Substitutions in a minibinder against a PadR-like regulator

The target is a PadR-like family transcriptional regulator from Euryarchaeota.

Target sequence: MKHLEKFRGSLKLLILYLLDKEDLHGYALMQKLSELFINYKPSSGVIYPTLQGLKRSGYIEYVKFEADEKSRNENKNNENENENKKNNHSKKLYRITDKGREYLKENDKKLKRIFEHINNINEFYDLGGKSLKEAMTIVIKEIPNLSEKQKKELKTVMTESSKKIKMILLGD

Starting binder: MKKFSDEVIDLLADLGFYEFLIDAIADSDLDDEVKEDLAELNLELAFMEAYDYMGENDPSPEEQQVIFDVLESILDRYKKVVQ

The two are predicted to dock like this:
């Protein structure tokens, strides 16, 4: 996990950015992060270790649920429901600290670059880049089995597509 | 042709895309600080996606080795950007 901890700087900034807007449960944070990417949805196996690293660094903290603690303390004397069966997944909010806000502010330019690049990747995929990548992967897999007719047709399509893309972007 | 699952092939295609982006960033006219930030982001995406896949699936030893080899290649390209 040493490499994974080292290569989480951008994910840390994205998490701090989201928490600067509102306190979030882990699931809500995962959902919002997944909304940033068309192609990749970070799992709990990536997100929660990153959250623990941010917490150890003092950039985020658990929110104490004063209302939830108050409700539990009051229910301690009148407990008749299975509230505790539901508590361990959705009740822990994360909150950015002042130290986390300072770190976010210090990295404002980097954060803007991260968002712009993510948006550019997402736009490329939305333009059909994902489907094109998938088609080329199939071609690579099937190269040993292509007929001469298939090779000729693929060469034509790829050559014409390349020319058209260059014409749109570079002009002629 | 190696006998890799379709899911591993899809992962390797994603990793190849991040690697391509790092090369394109390195060859661009962007400022060095911008190149470093964008290359770092693509490296992070490669590692996160690969480790998510391996944590959620059970790739063969041969599949795992290829995934790690590609990650190492991506890391080497990143190092050239930040040198």
């Amino acid at each position: 996990m040493k490499h994974l901890e080292k290569f989480r700087g951008s994910l840390k900034l994205l998490i701090l950015y989201l928490l600067d807007k509102e306190d979030l449960h882990g699931y809500a944070l995962m959902q919002k992060l997944s909304e940033l990417f068309i192609n990749y949805k970070p799992s709990s196996g990536v997100i929660y270790p990153t959250l623990q690293g941010l917490k150890r660094s003092g950039y985020i903290e658990y929110v104490k649920f004063e209302a939830d603690e108050k409700s539990r303390n009051e229910n301690k004397n009148n407990e008749n429901e299975n509230e505790n069966k539901k508590n361990n997944h959705s009740k822990k909010l994360y909150r950015i600290t002042d130290k986390g806000r300072e770190y976010l502010k210090e990295n404002d330019k980097k954060l803007k670059r991260i968002f712009e690049h993510i948006n550019n990747i997402n736009e490329f995929y939305d333009l059909g880049g994902k489907s094109l990548k998938e088609a080329m992967t199939i071609v690579i897999k099937e190269i040993p089995n292509l007929s001469e007719k298939q090779k000729k047709e693929l060469k034509t399509v790829m050559t014409e597509s390349s020319k058209k893309i260059k014409m749109i972007l570079l002009g002629d | 042709m190696k006998k890799f699952s379709d899911e591993v092939i899809d992962l390797l295609a994603d990793l190849g895309f991040y690697e391509f982006l790092i090369d394109a960033i390195a060859d661009s006219d962007l400022d060095d600080e911008v190149k470093e930030d964008l290359a770092e982001l693509n490296l992070e995406l490669a590692f996160m996606e690969a480790y998510d896949y391996m944590g959620e699936n059970d790739p063969s030893p041969e599949e795992q080795q290829v995934i790690f080899d590609v990650l190492e290649s991506i890391l080497d390209r990143y190092k050239k950007v930040v040198q």

All structures and changes in binding described here are computed, not measured.

1. Binder E44, in helix 2, lies against target F7 and R8 and hydrogen-bonds to the S10 side chain and the backbone of G9, S10 and L11. What would you expect E44R to do to binding? Prediction: probably weaken it greatly. No reliable bound arrangement emerges. Backbone NH groups suit a carboxylate, and arginine likely fails because it offers hydrogen-bond donors and positive charge instead.

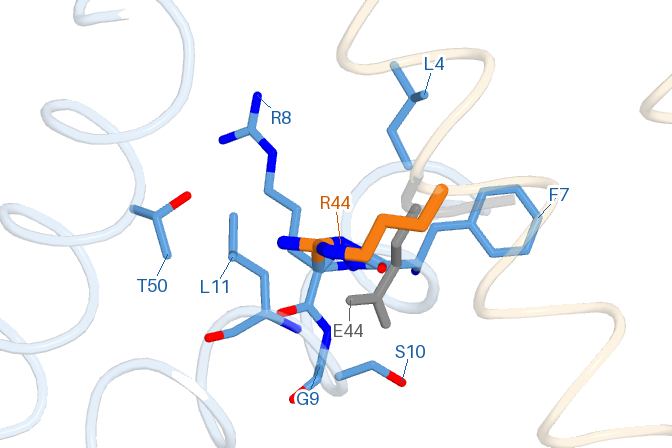
Binder E44R near target F7 to L11, with the old side chain gray, the new one orange and target residues blue. Here and below, any dashes link polar atoms that lie close in one sampled model; the text follows the consensus of the predictions, so the two can differ.

2. Binder L21 touches target I121, L43 touches target F7, F47 touches target H3 and F7, and Y51 touches target M1 and L4. Is L21A/L43A/F47M/Y51H a better binder than the parent sequence? Prediction: no, a far poorer one. The binder shifts, M47 meets target Y27, and the other new residues find no lasting partner. Lost nonpolar packing may be responsible, but no single substitution can be blamed.

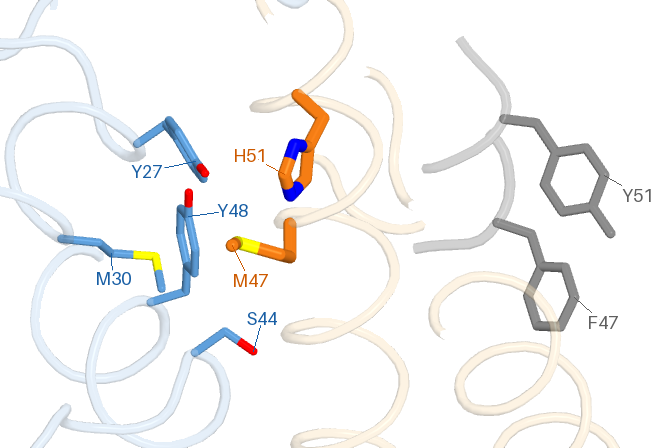
Binder F47M/Y51H with target Y27, M30, S44 and Y48, the old binder overlaid on the new pose.

3. Binder M1 rests on target K141, E40 forms a salt bridge with target K110, L43 touches target F7, and E44 bonds to the target's G9 to L11 backbone. What happens to binding in M1T/E40Q/L43V/E44M? Prediction: it likely falls sharply. T1 loses contact, V43 keeps target F7, and Q40 touches F7 while holding K110 by only a hydrogen bond. M44 packs against target F7, S10 and L11 without hydrogen bonding, a plausible cost, though not an isolated one.

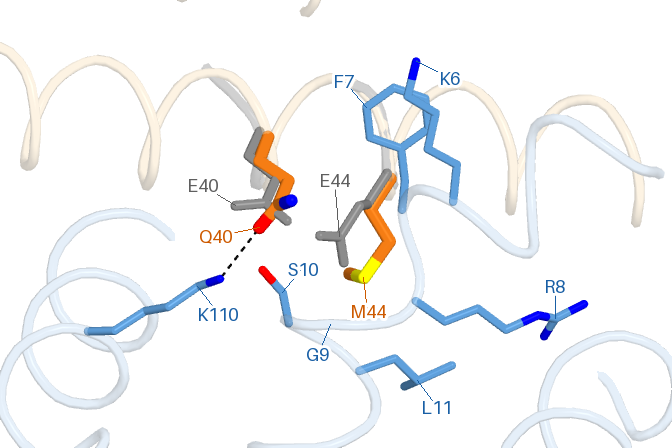
Binder E44M/E40Q with target F7, S10, L11 and K110.

4. Binder L41, in helix 2, sits against target I114 and H117. Is the L41S variant predicted to bind more strongly? Prediction: no, it appears to bind much more weakly. The model cannot place it with confidence. Small, polar serine probably leaves bare the greasy surface that leucine covers.

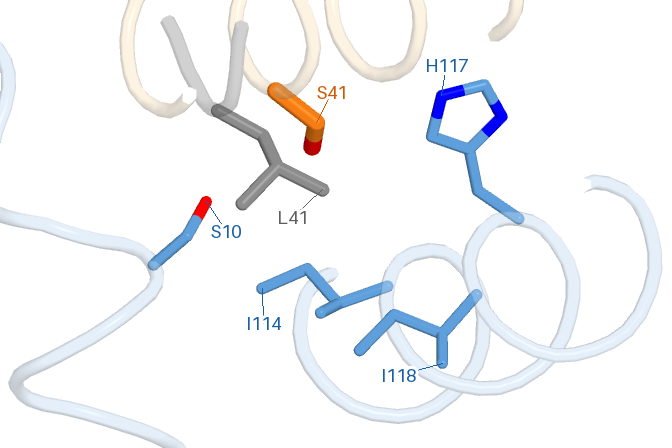
Binder L41S with target S10, I114, H117 and I118.

5. Binder D14 bonds to target N39 and K133, and F17 lies on target F124 and Y125. Binder E44 holds the target's G9 to L11 backbone, and Y51 touches target M1 and L4. Is D14S/F17K/E44G/Y51R favourable or unfavourable for binding? Prediction: strongly unfavourable, with no dependable complex. Removing acids and aromatic rings while adding positive charge probably suits this lysine- and arginine-rich surface poorly, though the effects cannot be separated.

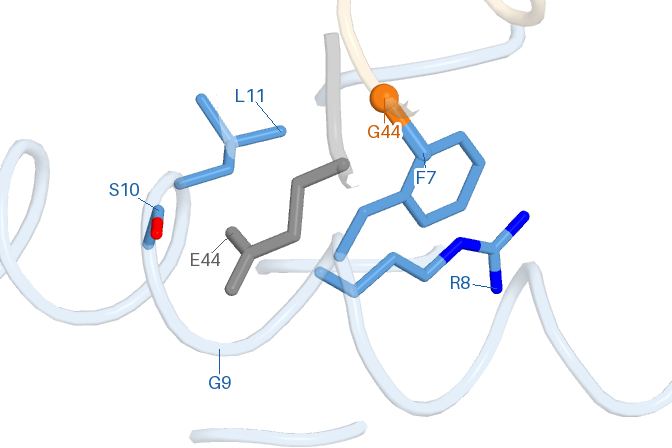
Binder E44G beside target F7, R8, G9, S10 and L11.

6. Binder L45, in helix 2, leans on target F37. Does binding go down after L45D? Prediction: yes, steeply. No convincing placement is found. Aspartate is costly to strip of water, and an aromatic neighbour likely offers its charge little in return.

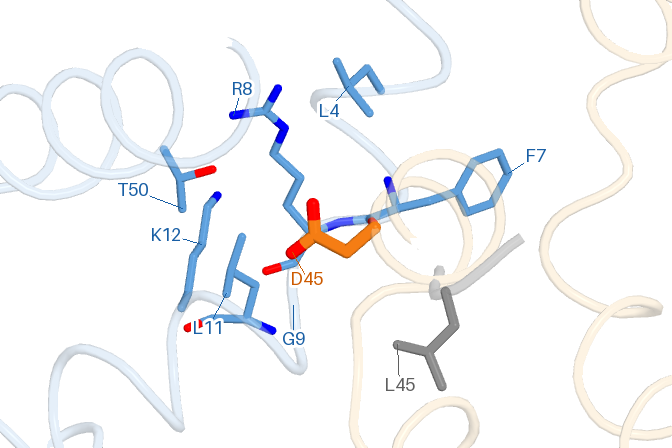
Binder L45D with target F7, R8, L11 and K12, the variant overlaid on the earlier design's pose.

7. Binder L43, also in helix 2, contacts target F7. What effect, if any, would you expect from L43H? Prediction: probably much weaker binding. The complex becomes uncertain. The rigid, polar ring may fit badly here, but the modest contact that leucine makes does not explain so large a loss.

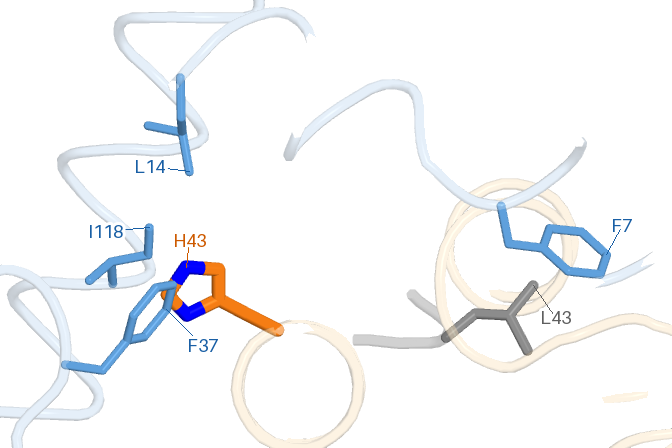
Binder L43H with target F7, L14, F37 and I118, the variant overlaid on the earlier design's pose.

8. Binder F47 lies against target H3 and F7. Does F47Y make a better binder than the parent sequence? Prediction: no, they are on par. Y47 keeps target F7 but not H3, and the distant salt bridge from binder D6 to target K141 disappears. The retained ring seems to do the same job, and the parent sequence stays.

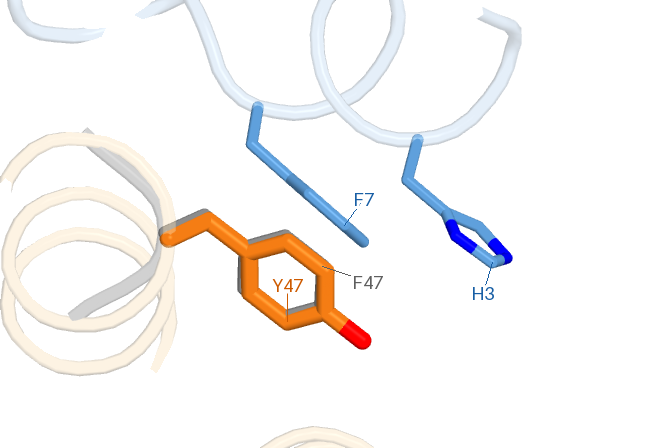
Binder F47Y with target H3 and F7.

9. Binder L43 and, from helix 3, L75 both touch target F7, while L45 touches target F37 and E49 touches target Y40. What becomes of binding in L43K/L45M/E49Q/L75K? Prediction: it likely stays put, so the starting design remains the parent sequence. Both lysines lose contact, M45 reaches target F37 and Y40, and Q49 keeps Y40. Methionine preserves the nonpolar character that aspartate lacked at 45. Leucine at 43 seems dispensable in this combination, so step 7 may reflect a problem peculiar to histidine.

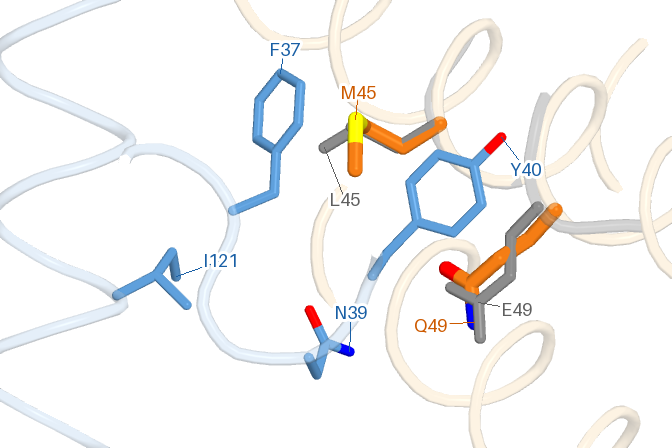
Binder L45M/E49Q with target F37, N39, Y40 and I121.

10. Binder L41 packs against target I114 and H117. Is the L41F variant predicted to bind more strongly? Prediction: yes, it appears to, and it becomes the parent sequence. F41 keeps those partners and reaches target S10 and I118. Elsewhere, binder F17 gains target I121 and F47 gains target M1, while D6 loses its salt bridge. Taken with the serine result, this suggests a hydrophobic hollow that a larger side chain fills more completely.

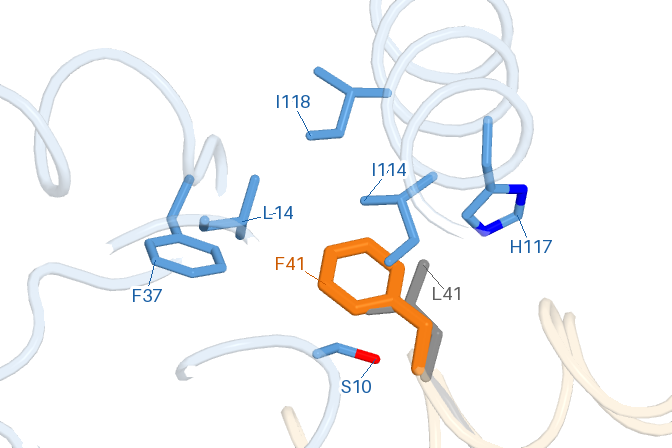
Binder L41F with target S10, L14, F37, I114, H117 and I118.

11. Binder D6, in helix 1, now only grazes target K141, and Y51 touches target M1 and L4. Binder G55 in helix 2 and S60 in a loop have no regular partner. Would D6S/Y51E/G55R/S60T be favourable or unfavourable? Prediction: favourable, and the whole set joins F41 in the parent sequence. S6 hydrogen-bonds to target K141, E51 forms a salt bridge with target R8, and T60 stays clear. R55 packs on target G45, although its charge lies near R8. The new salt bridge may help, but its share of the gain is unknown.

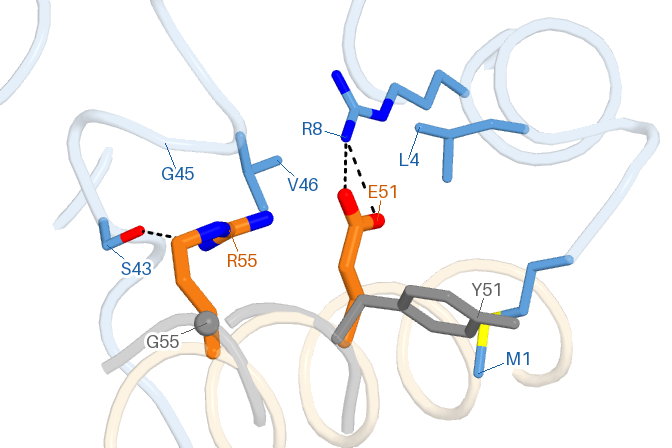
Binder Y51E/G55R with target M1, L4, R8 and G45.

12. In the parent sequence, binder E44 touches target F7 and R8 and hydrogen-bonds to G9 and S10. Does E44V lower binding? Prediction: yes, it goes down. V44 touches only target F7, while binder E40 takes over hydrogen bonding to G9 and S10. That stand-in carboxylate may explain why the loss is milder than in earlier changes at 44, although the parent sequence also differs.

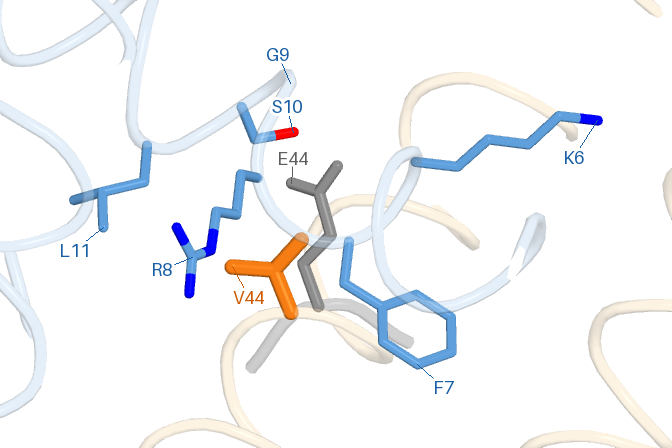
Binder E44V beside target F7, R8, G9 and S10.

13. Binder L21, in helix 1, rests on target I121. What would you expect L21V to do to binding? Prediction: probably nothing, and it is not kept. The shorter valine merely brushes target H117 and I121, suggesting that close packing here contributes little.

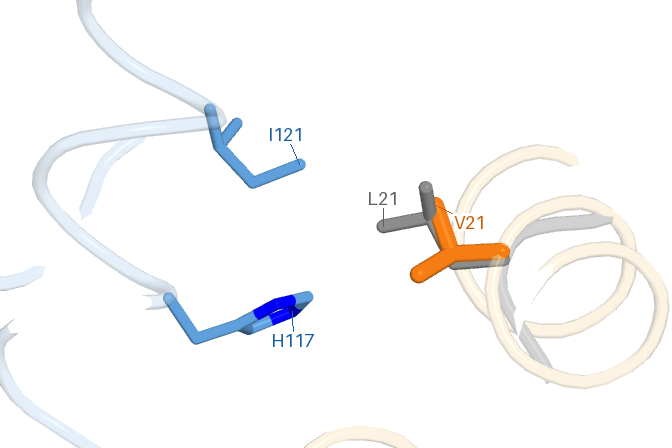
Binder L21V with target H117 and I121.

14. Binder E49, in helix 2, lies along target Y40. Is the E49Q version a better binder than the parent sequence? Prediction: no, the two are evenly matched, and E49 stays. Glutamine packs on the same ring, so the contact likely depends on the side chain's shape more than its charge.

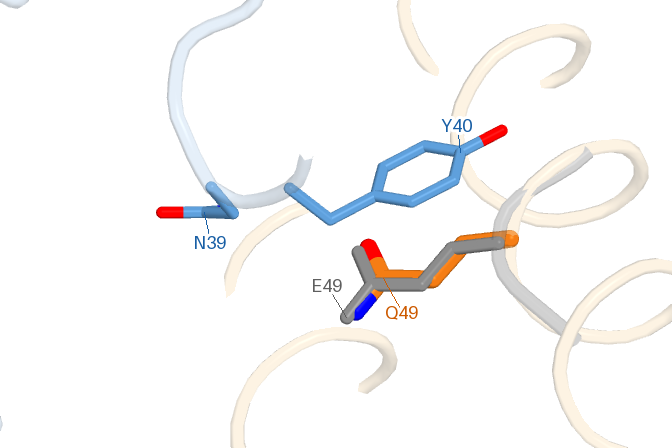
Binder E49Q with target N39 and Y40.

15. Binder S6 hydrogen-bonds to target K141 and E49 touches target Y40, while K2 and R77 make no consistent contact. What happens to binding in K2S/S6D/E49Q/R77S? Prediction: it likely holds steady, leaving the parent sequence unchanged. D6 packs against target K141, Q49 keeps Y40, and neither new serine engages the target. Restoring aspartate at 6 without evident cost hints that S6 was not the main source of the gain in step 11.

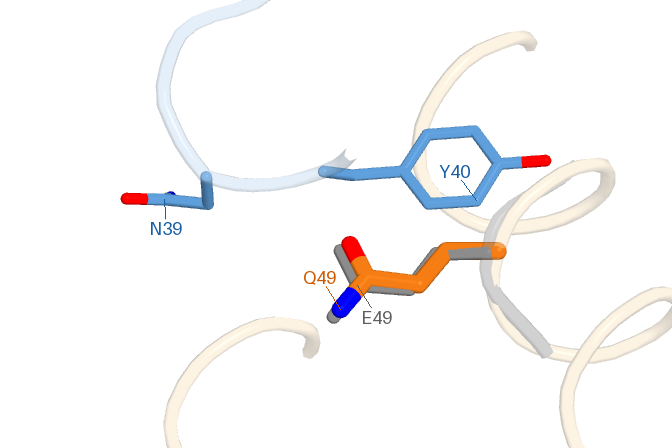
Binder E49Q, from the combined variant, with target N39 and Y40.

16. Binder D14 touches target N39 and pairs with K133, V34 touches target R113, N42 hydrogen-bonds to target H117, and E51 pairs with target R8. Is D14E/V34D/N42H/E51D predicted to bind more strongly? Prediction: no, it appears far weaker. Yet E14 and D51 keep their salt bridges, D34 adds one to target R113, and H42 still bonds to H117. Binder E14 does give up target N39, F17 loses target I121 and M48 loses target F37, but the contacts do not clearly account for such a drop.

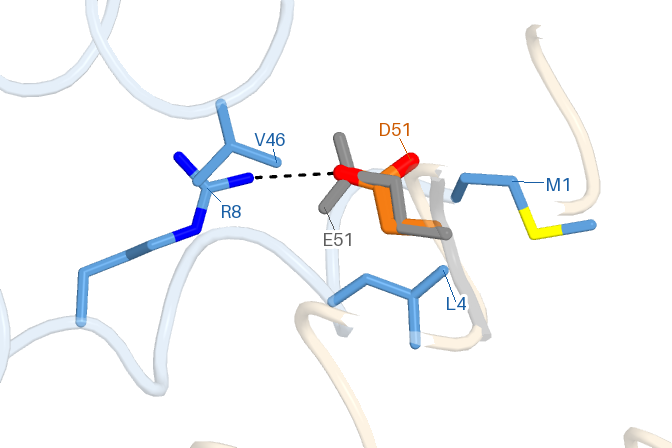
Binder E51D with target M1, L4, R8 and V46.

17. Binder E44 packs along target F7 to S10, hydrogen-bonding to the G9 and S10 backbone and the S10 side chain. Is E44D favourable or unfavourable for binding? Prediction: neither; it looks neutral, and E44 is retained. D44 gives up target R8 and G9 but keeps F7 and its bonds to S10. As the only tested replacement that is both acidic and tolerated, it suggests that the carboxylate matters more than its reach.

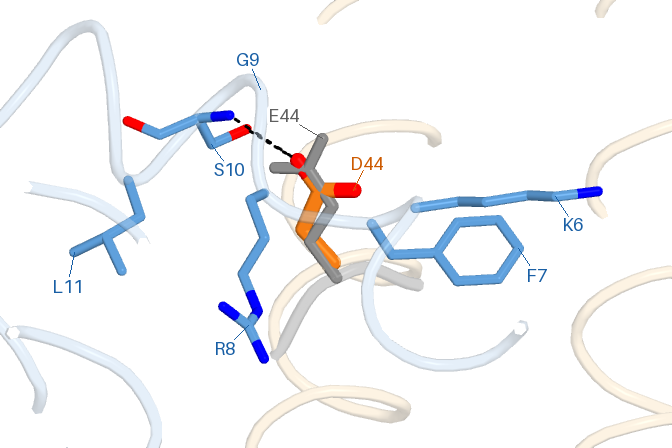
Binder E44D beside target F7, R8, G9 and S10.

The best design by prediction is the one from step 11, carrying D6S/L41F/Y51E/G55R/S60T relative to the start.

Final binder: MKKFSSEVIDLLADLGFYEFLIDAIADSDLDDEVKEDLAEFNLELAFMEAEDYMRENDPTPEEQQVIFDVLESILDRYKKVVQ

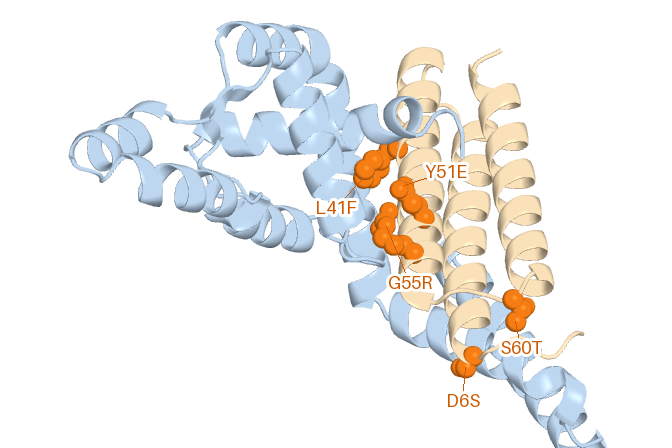
The whole final complex, with the target pale blue, the binder pale orange and side chains that differ from the start as orange spheres.

The predictions favour an interface carried by binder helix 2. Position 44 needs an acid, glutamate or aspartate, to bond to the target around S10. Position 41 needs hydrophobic bulk against target I114, H117 and I118, with phenylalanine the best tried. Position 45 should stay nonpolar against target F37, and 47 accepts phenylalanine or tyrosine against target F7.

Around this core, the model places binder F17 on target I121, F124 and Y125, and binder M48 and D52 against target Y40 and V46. Binder acids D10, D14, D37, E40 and E51 pair with target K141, K133, R113, K110 and R8, respectively. None of these binder positions was tested alone, so their individual worth is uncertain. Binder positions 21 and 49 tolerate conservative changes.

The predictions argue against arginine or valine at binder position 44, serine at 41, aspartate at 45 and histidine at 43. They also caution against assuming that an extra salt bridge will improve a design.